# Tuning a minibinder against a bacterial glutamine amidotransferase domain protein

The target is a bacterial protein containing a glutamine amidotransferase domain, and the sequence here may cover just one domain of it. The binding site combines a helical surface, where nonpolar side chains lie among charged ones, with the neighboring loops and strands.

Target sequence: MNVLIIKNIASEGPGTIEGHLQAEQIPYSIVDLSREEPVQDLNSFSHMVVMGGPMAVYEMHLHPWLREEARLIELAIKSSKHVLGICLGAQMIAHVLGAKVYAGGKKEIGWYDVHLTAEGMKDQVMSTLSVNGSSRAEVFQWHGDTFDLPAGAVLLASSDLFPNQAFRYSDRVYALQFHIEVTPAIVLDWLKDEKTVDLNTVQSSSSRIYDRYRQRASNFYRRFFFSRA

The 84-residue starting minibinder: SPKIADQPGATDEERAEHEILIRANEIVSGIVEEIDRALALRGLGREQQDPFERRRTWEALMDVVAGRRLREYEAEERRLGRIP

Predicted structure:
Amino acid sequence: MNVLIIKNIASEGPGTIEGHLQAEQIPYSIVDLSREEPVQDLNSFSHMVVMGGPMAVYEMHLHPWLREEARLIELAIKSSKHVLGICLGAQMIAHVLGAKVYAGGKKEIGWYDVHLTAEGMKDQVMSTLSVNGSSRAEVFQWHGDTFDLPAGAVLLASSDLFPNQAFRYSDRVYALQFHIEVTPAIVLDWLKDEKTVDLNTVQSSSSRIYDRYRQRASNFYRRFFFSRA
Amino acid sequence: SPKIADQPGATDEERAEHEILIRANEIVSGIVEEIDRALALRGLGREQQDPFERRRTWEALMDVVAGRRLREYEAEERRLGRIP
Repeated sequence: MNVLIIKNIASEGPGTIEGHLQAEQIPYSIVDLSREEPVQDLNSFSHMVVMGGPMAVYEMHLHPWLREEARLIELAIKSSKHVLGICLGAQMIAHVLGAKVYAGGKKEIGWYDVHLTAEGMKDQVMSTLSVNGSSRAEVFQWHGDTFDLPAGAVLLASSDLFPNQAFRYSDRVYALQFHIEVTPAIVLDWLKDEKTVDLNTVQSSSSRIYDRYRQRASNFYRRFFFSRA
Repeated sequence: SPKIADQPGATDEERAEHEILIRANEIVSGIVEEIDRALALRGLGREQQDPFERRRTWEALMDVVAGRRLREYEAEERRLGRIP
């Protein structure tokens, strides 16, 4: 098992994903495509993780490295690699699979409920994010863009504001609009200047939620990065 | 994350650049609509298509359409004396 992590900006790194890979002694490489760092020997990776960022897919002409990212995602999918996309990474997977990515006209910033679909509840990877075995899953959101569900994809989660929150394509490709990789320190750093939310409320919610959220994310990683050693 | 210009830590220069892009928001919307029409004409609508071919065609069309529309925007800005 060897994991390629693709970043789109320095400030949106792998978070608790990296902690999991280190704890499980899984080899990984981090590449920041916005700095034009090369990806060497894509065939040597079994898993790809694509992180978030503040770029818009529909403004890709302003962010030319996203064309290379799209090419790499296509190659990984066609080579039957395991692929996880988070936020912009999820939108990039949707884009590679031929779906439209667009401005949603509203934002989700902070702790929100997503609702697992019947297929999400059955999915061995996605169902780990369930709270107390229910379809409700409280998650950290930081986005305004959204996507249509790609043809052939299975919808795994929705929110009240955005019907497409997570999907699976084949048994190996997962796209999550929300952030499972965050820590309280990351949330604080990302939102310290955010004027549309009360930072004290977000920190209070994080204090209540995070111990369980970390465990739910860890369980997701165990299933997604399943070792056959 | 939300776009950089939409984030509260954006500098005055970043906001000014975003305001130029907002004034060109009709250009961005026009780009997307033109691409959607071109994909439909090629049989690459959202149904009954090879998703990877649709995506590669979308990106190629973005290069052509965005380049043309941005040149049109810059020519108008020069005509109005807003850039050299």

Binder helix 2 supplies most of the starting interface. It runs from target V96 and L97, with E74 and K78 alongside, past H95 to Y58, M60 and H61. The binder's N-terminal loop reaches a separate patch around target E12 and W142.

All structures and effects described here come from computation, with no experimental measurement behind them. Each step applies substitutions to the working design, meaning the best one so far, and is compared with it.

## Step 1: D36T

Binder D36, in helix 1, only grazes target K100. With threonine there, computed binding is essentially unchanged, and the working design keeps aspartate. T36 makes no lasting contact, so the negative charge probably contributes little.

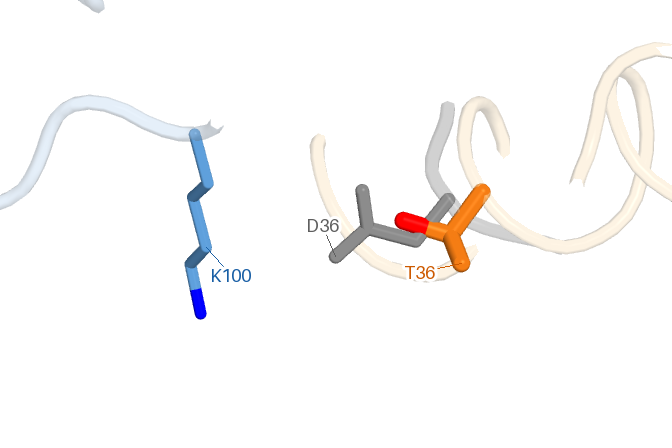
D36T near target K100, with the old side chain gray, the new one orange and target residues blue. Here and below, any dashes link polar atoms that lie close in one sampled model; a bond that most other predictions lack is treated as absent in the text.

## Step 2: R55S

In helix 2, binder R55 lies against target A70, H95 and V96 and forms a salt bridge with E74. Shortening it to serine is expected to enhance affinity, and R55S is carried forward.

S55 still touches target H95 and V96 and adds a hydrogen bond to the V96 backbone. Binder E59 gains a salt bridge with target R67, while binder I4 and P8 lose some contact. A small polar side chain may let the helix seat more comfortably, outweighing the lost charge pair.

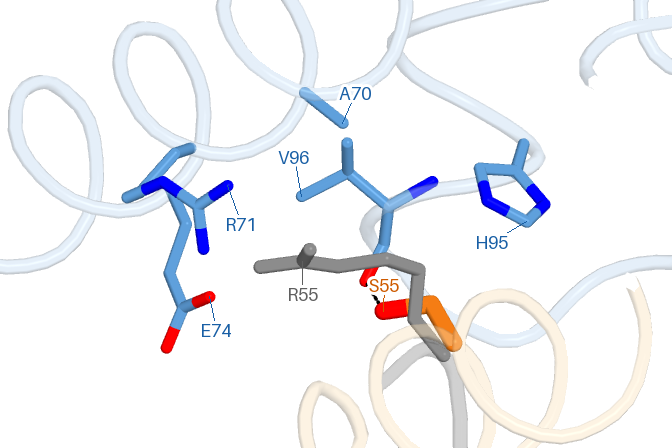
R55S among target A70, R71, E74, H95 and V96.

## Step 3: P2M/D63L/G67S

Binder P2, in the N-terminal loop, touches target K107, W142 and H143. In helix 2, binder D63 pairs with target R67, and G67 has no regular partner. Computed binding goes up, so all three substitutions join the working design.

L63 rests against target H61 and R67, whereas M2 and S67 make no persistent contact. Binder W58, E59 and M62 also gain packing. Leucine plausibly suits the histidine ring and the hydrocarbon stretch of the arginine, but its share of the gain cannot be separated out.

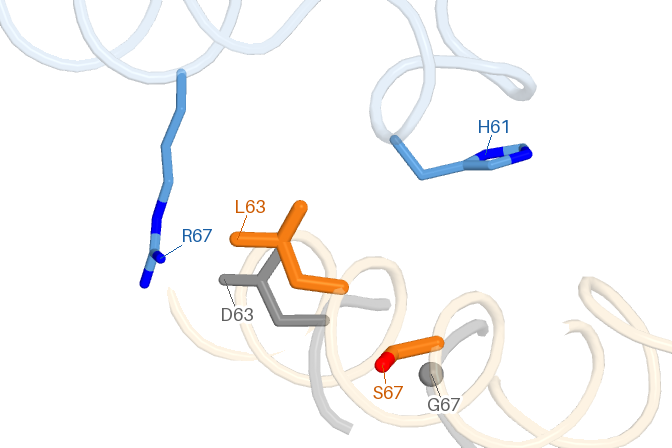
D63L and G67S with target H61 and R67.

## Step 4: F52R

Binder F52, early in helix 2, nestles among target E74, K78, V96 and L97. Arginine here is expected to reduce affinity sharply and is not kept. The variant cannot be placed reliably on the target. The likely problem is a charged group replacing a ring that covers valine, leucine and the nonpolar stems of the charged residues.

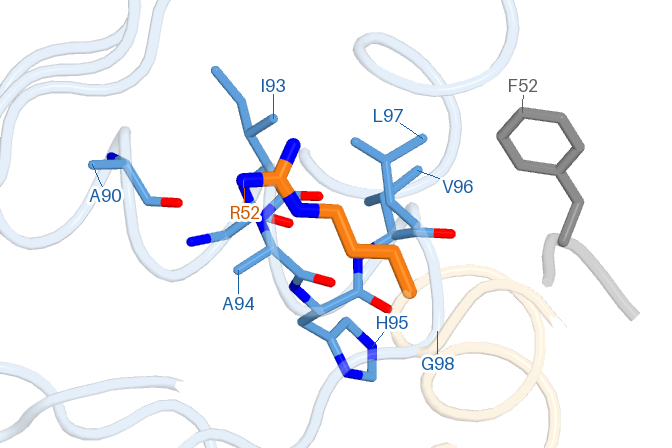
F52R overlaid on the earlier pose, with target residues including H95, V96 and L97.

## Step 5: K3N

Binder K3, in the N-terminal loop, contacts target Y58 and E59 in the starting model but has no stable partner in the working design. Asparagine leaves computed binding about level, and lysine stays. N3 finds no partner either, which may explain the indifference.

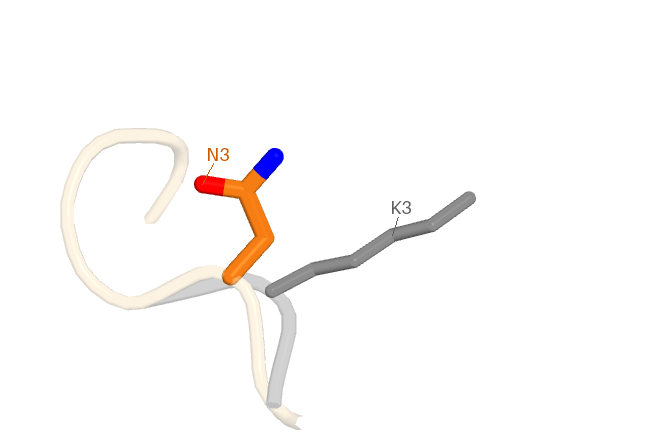
K3N, with no target residue close enough to draw.

## Step 6: I31Y/F52Y/E59W

Binder I31, in helix 1, brushes target H61, and F52 covers the target's V96/L97 patch. Binder E59, in helix 2, lies against target M60, R67 and H95, with a salt bridge to R71 and a hydrogen bond to H95.

Computed binding goes down steeply, and the set is dropped. No dependable binding geometry emerges. Tryptophan cannot reproduce glutamate's charge pairing and the tyrosines add bulk, but any of the three could be responsible.

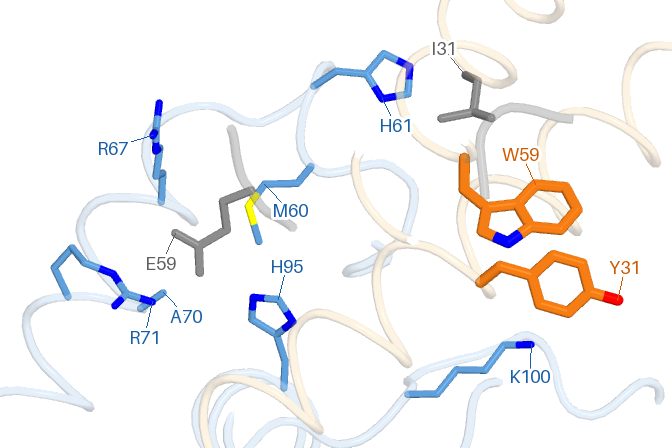
E59W and I31Y overlaid on the earlier pose, near target M60, H61, R67, R71 and H95.

## Step 7: F52W/S55M/R56Y

Along with the F52 ring, this step changes two helix 2 neighbors. Binder S55 hydrogen-bonds to target R71 and the V96 backbone, while binder R56 pairs with target E74 despite the nearby positive charges of R71 and K78.

The combination is expected to reduce affinity greatly and is discarded. Its placement is too uncertain to read contacts from, though so much bulk could crowd a closely fitting stretch of helix.

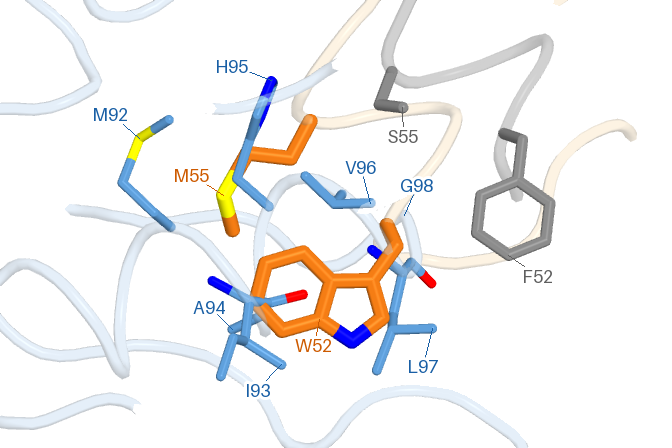
F52W and S55M overlaid on the earlier pose, beside target M92 through G98.

## Step 8: R46S/P51I/E59A

Binder loop residue R46 sits near the like-charged target K100. In helix 2, P51 touches target L97, and E59 bonds to target R71 and H95. A large drop in computed binding follows, leaving the working design as it is.

The model settles on no trustworthy arrangement. Any relief of charge repulsion seems outweighed, perhaps by losing the glutamate's bonds or the proline's shaping of the helix start.

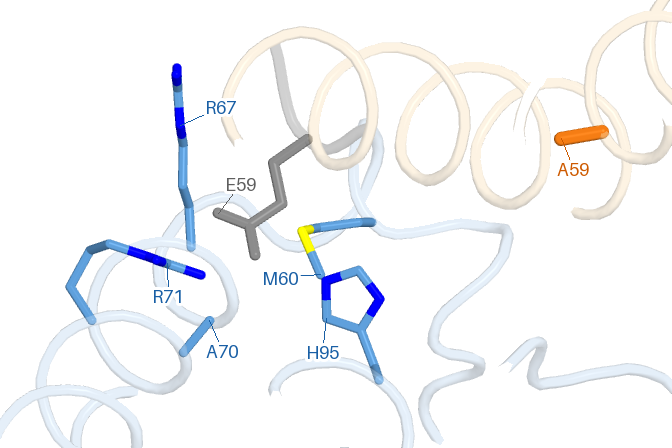
E59A overlaid on the earlier pose, with target M60, R67, A70, R71 and H95.

## Step 9: F52V/R56K/M62R

Binder F52 covers target V96 and L97, R56 pairs with target E74, and M62, farther along helix 2, leans on target Y58 and H61. Computed binding falls a long way, and none of the substitutions is retained.

The new contacts cannot be assigned with confidence. Lysine preserves the charge at position 56, so the smaller valine and newly charged R62 are the more natural suspects.

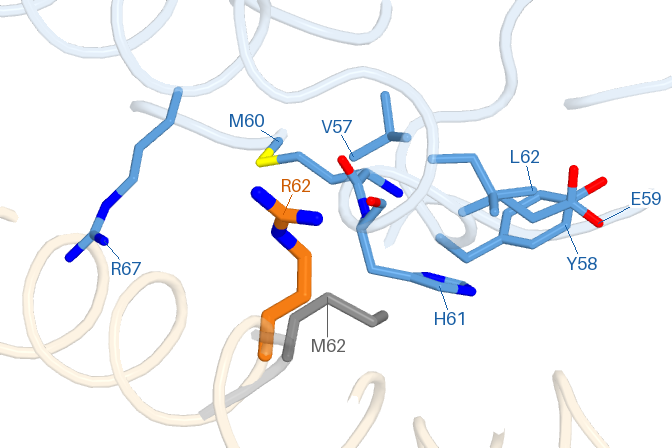
M62R overlaid on the earlier pose, near target Y58, M60, H61 and R67.

## Step 10: L21M

Binder L21, in helix 1, has no consistent contact with the target in the working design. Methionine is expected to leave affinity much the same, so leucine remains. M21 is equally unengaged, as one might expect of a conservative swap outside the current interface.

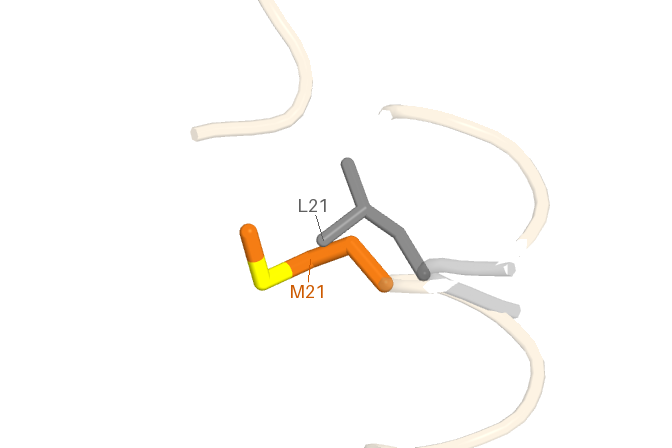
L21M, with no target residue within drawing range.

## Step 11: F52R/R56W/M62H

These substitutions replace the binder's ring over target V96 and L97, its arginine paired with target E74, and its methionine against target Y58 and H61. Together they are expected to reduce affinity severely and are set aside.

No reliable complex is predicted. F52R does comparable damage alone in step 4, so this result says little about the other two.

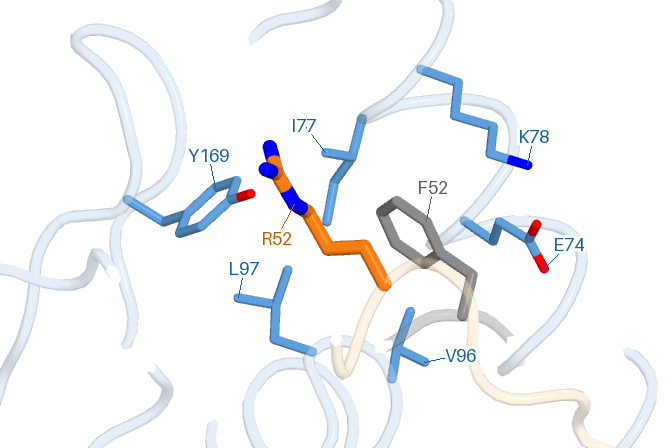
F52R overlaid on the earlier pose, among target E74, I77, K78, V96, L97 and Y169.

## Step 12: I31V/S55A/W58Y

Binder I31 skims target H61, and S55 hydrogen-bonds to target R71 and V96. Binder W58, in helix 2, spreads across target V57, Y58, M60 and H95. Computed binding goes down, and the working design stands.

V31 has no regular contact. A55 still touches target H95 and V96 but lacks the hydrogen bonds, and the new tyrosine reaches only target H95. The missing serine hydroxyl, the smaller ring or both could account for the decline.

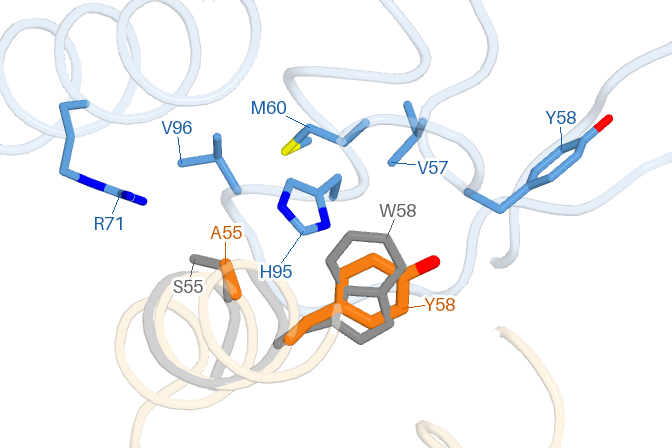
W58Y and S55A with target V57, Y58, M60, R71, H95 and V96.

## Step 13: W58K

Here binder W58, spanning target V57, Y58, M60 and H95, is replaced alone. Lysine is expected to reduce affinity, so tryptophan stays.

K58 retains contact with target H95 and hydrogen-bonds to the backbone of target A99. The binder shifts, and its V28, R54 and M62 lose packing, although V32 gains some. A slender chain with a new hydrogen bond apparently cannot stand in for the broad indole surface.

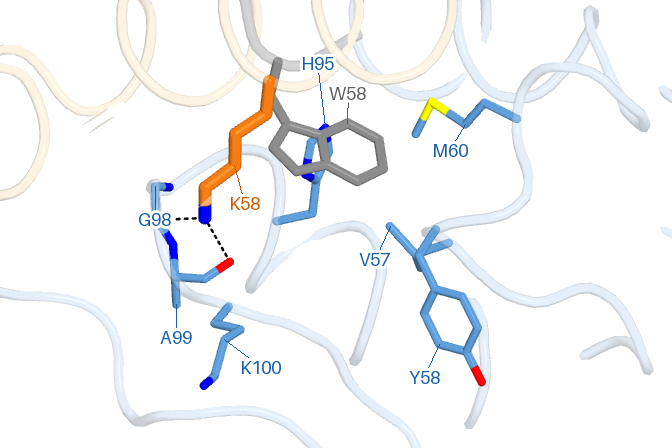
W58K with target V57, Y58, M60, H95 and A99.

## Step 14: D36R/F52L/E59M

Binder D36 lightly touches target K100, F52 sits over target V96 and L97, and E59 bonds to target R71 and H95. Computed binding drops heavily, and the variant is left behind.

Its position on the target is unresolved. Leucine and methionine offer nonpolar surface but lack the flat ring and negative charge, respectively, while R36 might repel target K100. These effects cannot be disentangled here.

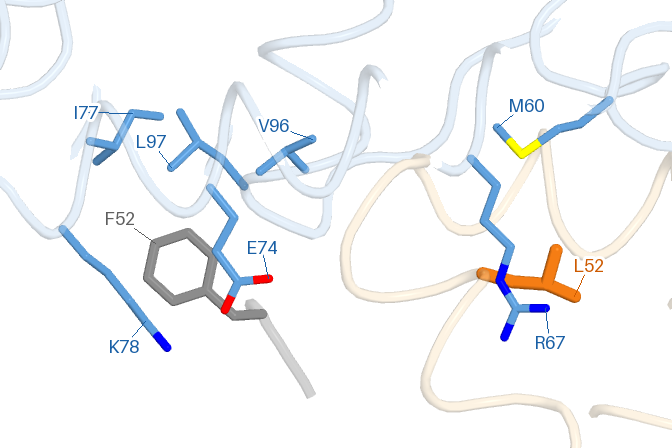
F52L overlaid on the earlier pose, with target residues including E74, K78, V96 and L97.

## Step 15: S55R

This substitution restores the original arginine in place of binder S55, which hydrogen-bonds to target R71 and the V96 backbone. It is expected to reduce affinity strongly, and serine is retained.

R55 recovers its contact with target A70 and salt bridge with E74, but serine's hydrogen bonds vanish and binder W58 loses touch with target V57. As in step 2, a compact fit seems worth more here than an extra charge pair.

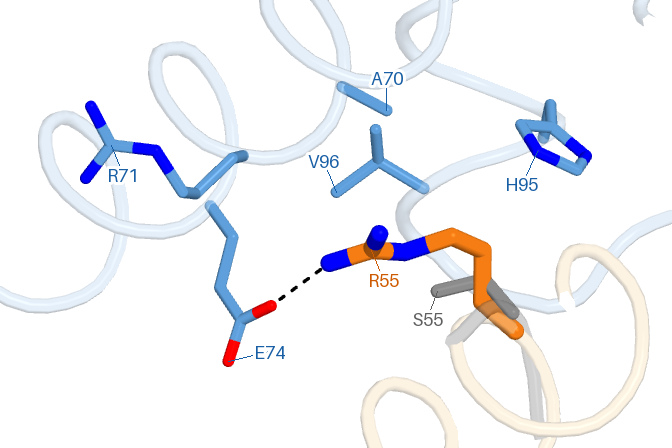
S55R among target A70, R71, E74, H95 and V96.

## Step 16: V32P/M62S/A66I

Binder V32, in helix 1, makes glancing contact with target Y58 and K100. In helix 2, M62 meets target Y58 and H61, and A66 meets that same histidine. Computed binding goes far down, so nothing is carried forward.

P32 touches target Y58 and I66 touches target H61, but S62 is disengaged. The binder moves, and its W58 loses target V57 and M60. Lost methionine packing, a proline-distorted helix or the bulkier isoleucine could each contribute.

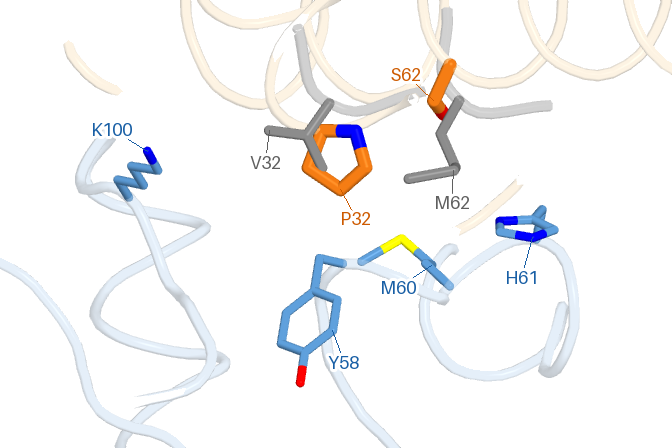
M62S and V32P with target Y58, M60, H61 and K100.

## Step 17: E59S

Binder E59 lies against target M60, R67 and H95, bonding to the histidine and to target R71. Serine alone sends computed binding sharply down and is not adopted.

No credible docking remains. Serine is probably too short to reach these partners, and it offers no negative charge to the arginines. Losing glutamate may therefore also contribute to steps 6, 8 and 14.

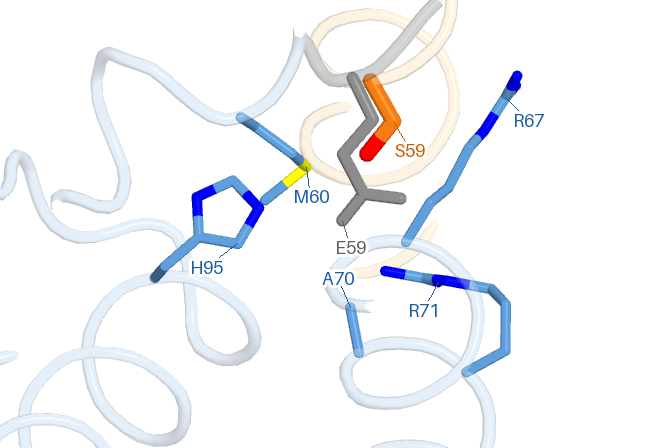
E59S overlaid on the earlier pose, with target M60, R67, A70, R71 and H95.

## Step 18: G30P

Binder G30 lies in helix 1 and has no sustained contact with the target. Proline here is expected to enhance affinity greatly, and it enters the working design.

P30 does not engage the target either, but the binder repositions. Its S1 gains hydrogen bonds to target E12 and the W142 backbone, while V28 loses target Y58 and E59, and W58 loses target V57. Local contacts do not explain the gain. Proline restricts the backbone and often bends helices, so it may reshape helix 1 into a better fit.

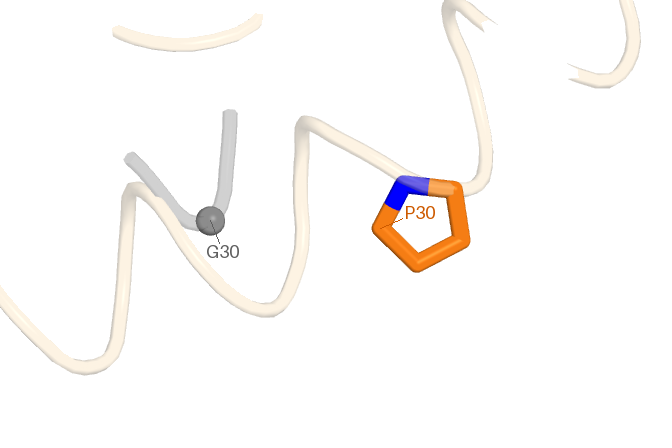
G30P, with the old binder overlaid on the new pose and no target residue near enough to draw.

## The final design: P2M/G30P/R55S/D63L/G67S

The step 18 variant is the best overall, with computed binding far above the start and a confidently predicted interface.

Final sequence: SMKIADQPGATDEERAEHEILIRANEIVSPIVEEIDRALALRGLGREQQDPFERSRTWEALMLVVASRRLREYEAEERRLGRIP

Helix 1 now engages through E17, H18, L21, I22, N25 and S29, which meet a target surface including Y58, E59, L62 and K100. Binder M2 lies against target K107, I109 and W142, and binder K3 forms a salt bridge with target D145. The neutral results at binder positions 3 and 21 may therefore not hold in this pose.

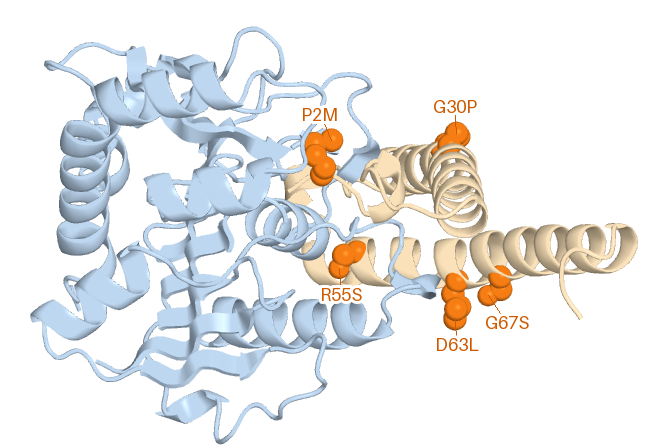
The final complex, with the target pale blue, the binder pale orange and side chains that differ from the start as orange spheres.

## What this target wants from a binder

The predictions favor an interface built on helix 2, with four binder positions supported by single substitutions. Position 52 favors phenylalanine over target V96 and L97, although only arginine is tested there alone. Position 55 favors a small hydrogen-bonding serine beside the target V96 backbone. Position 58 suits a broad tryptophan ring against target Y58 and H95, and position 59 a glutamate reaching target M60 and H95 near the arginines.

Binder P51, R56 and M62 appear to add support, but are only changed in combinations. Beyond helix 2, the predictions favor proline at binder position 30, with helix 1 and the N-terminal loop both engaging the target. That benefit should not be assumed for prolines elsewhere.

The modelled results argue against arginine at binder position 52 or 55, trading the W58 ring for lysine, and removing the binder's E59 carboxylate. A new salt bridge or hydrogen bond does not appear to repay the loss of close fit along this helix.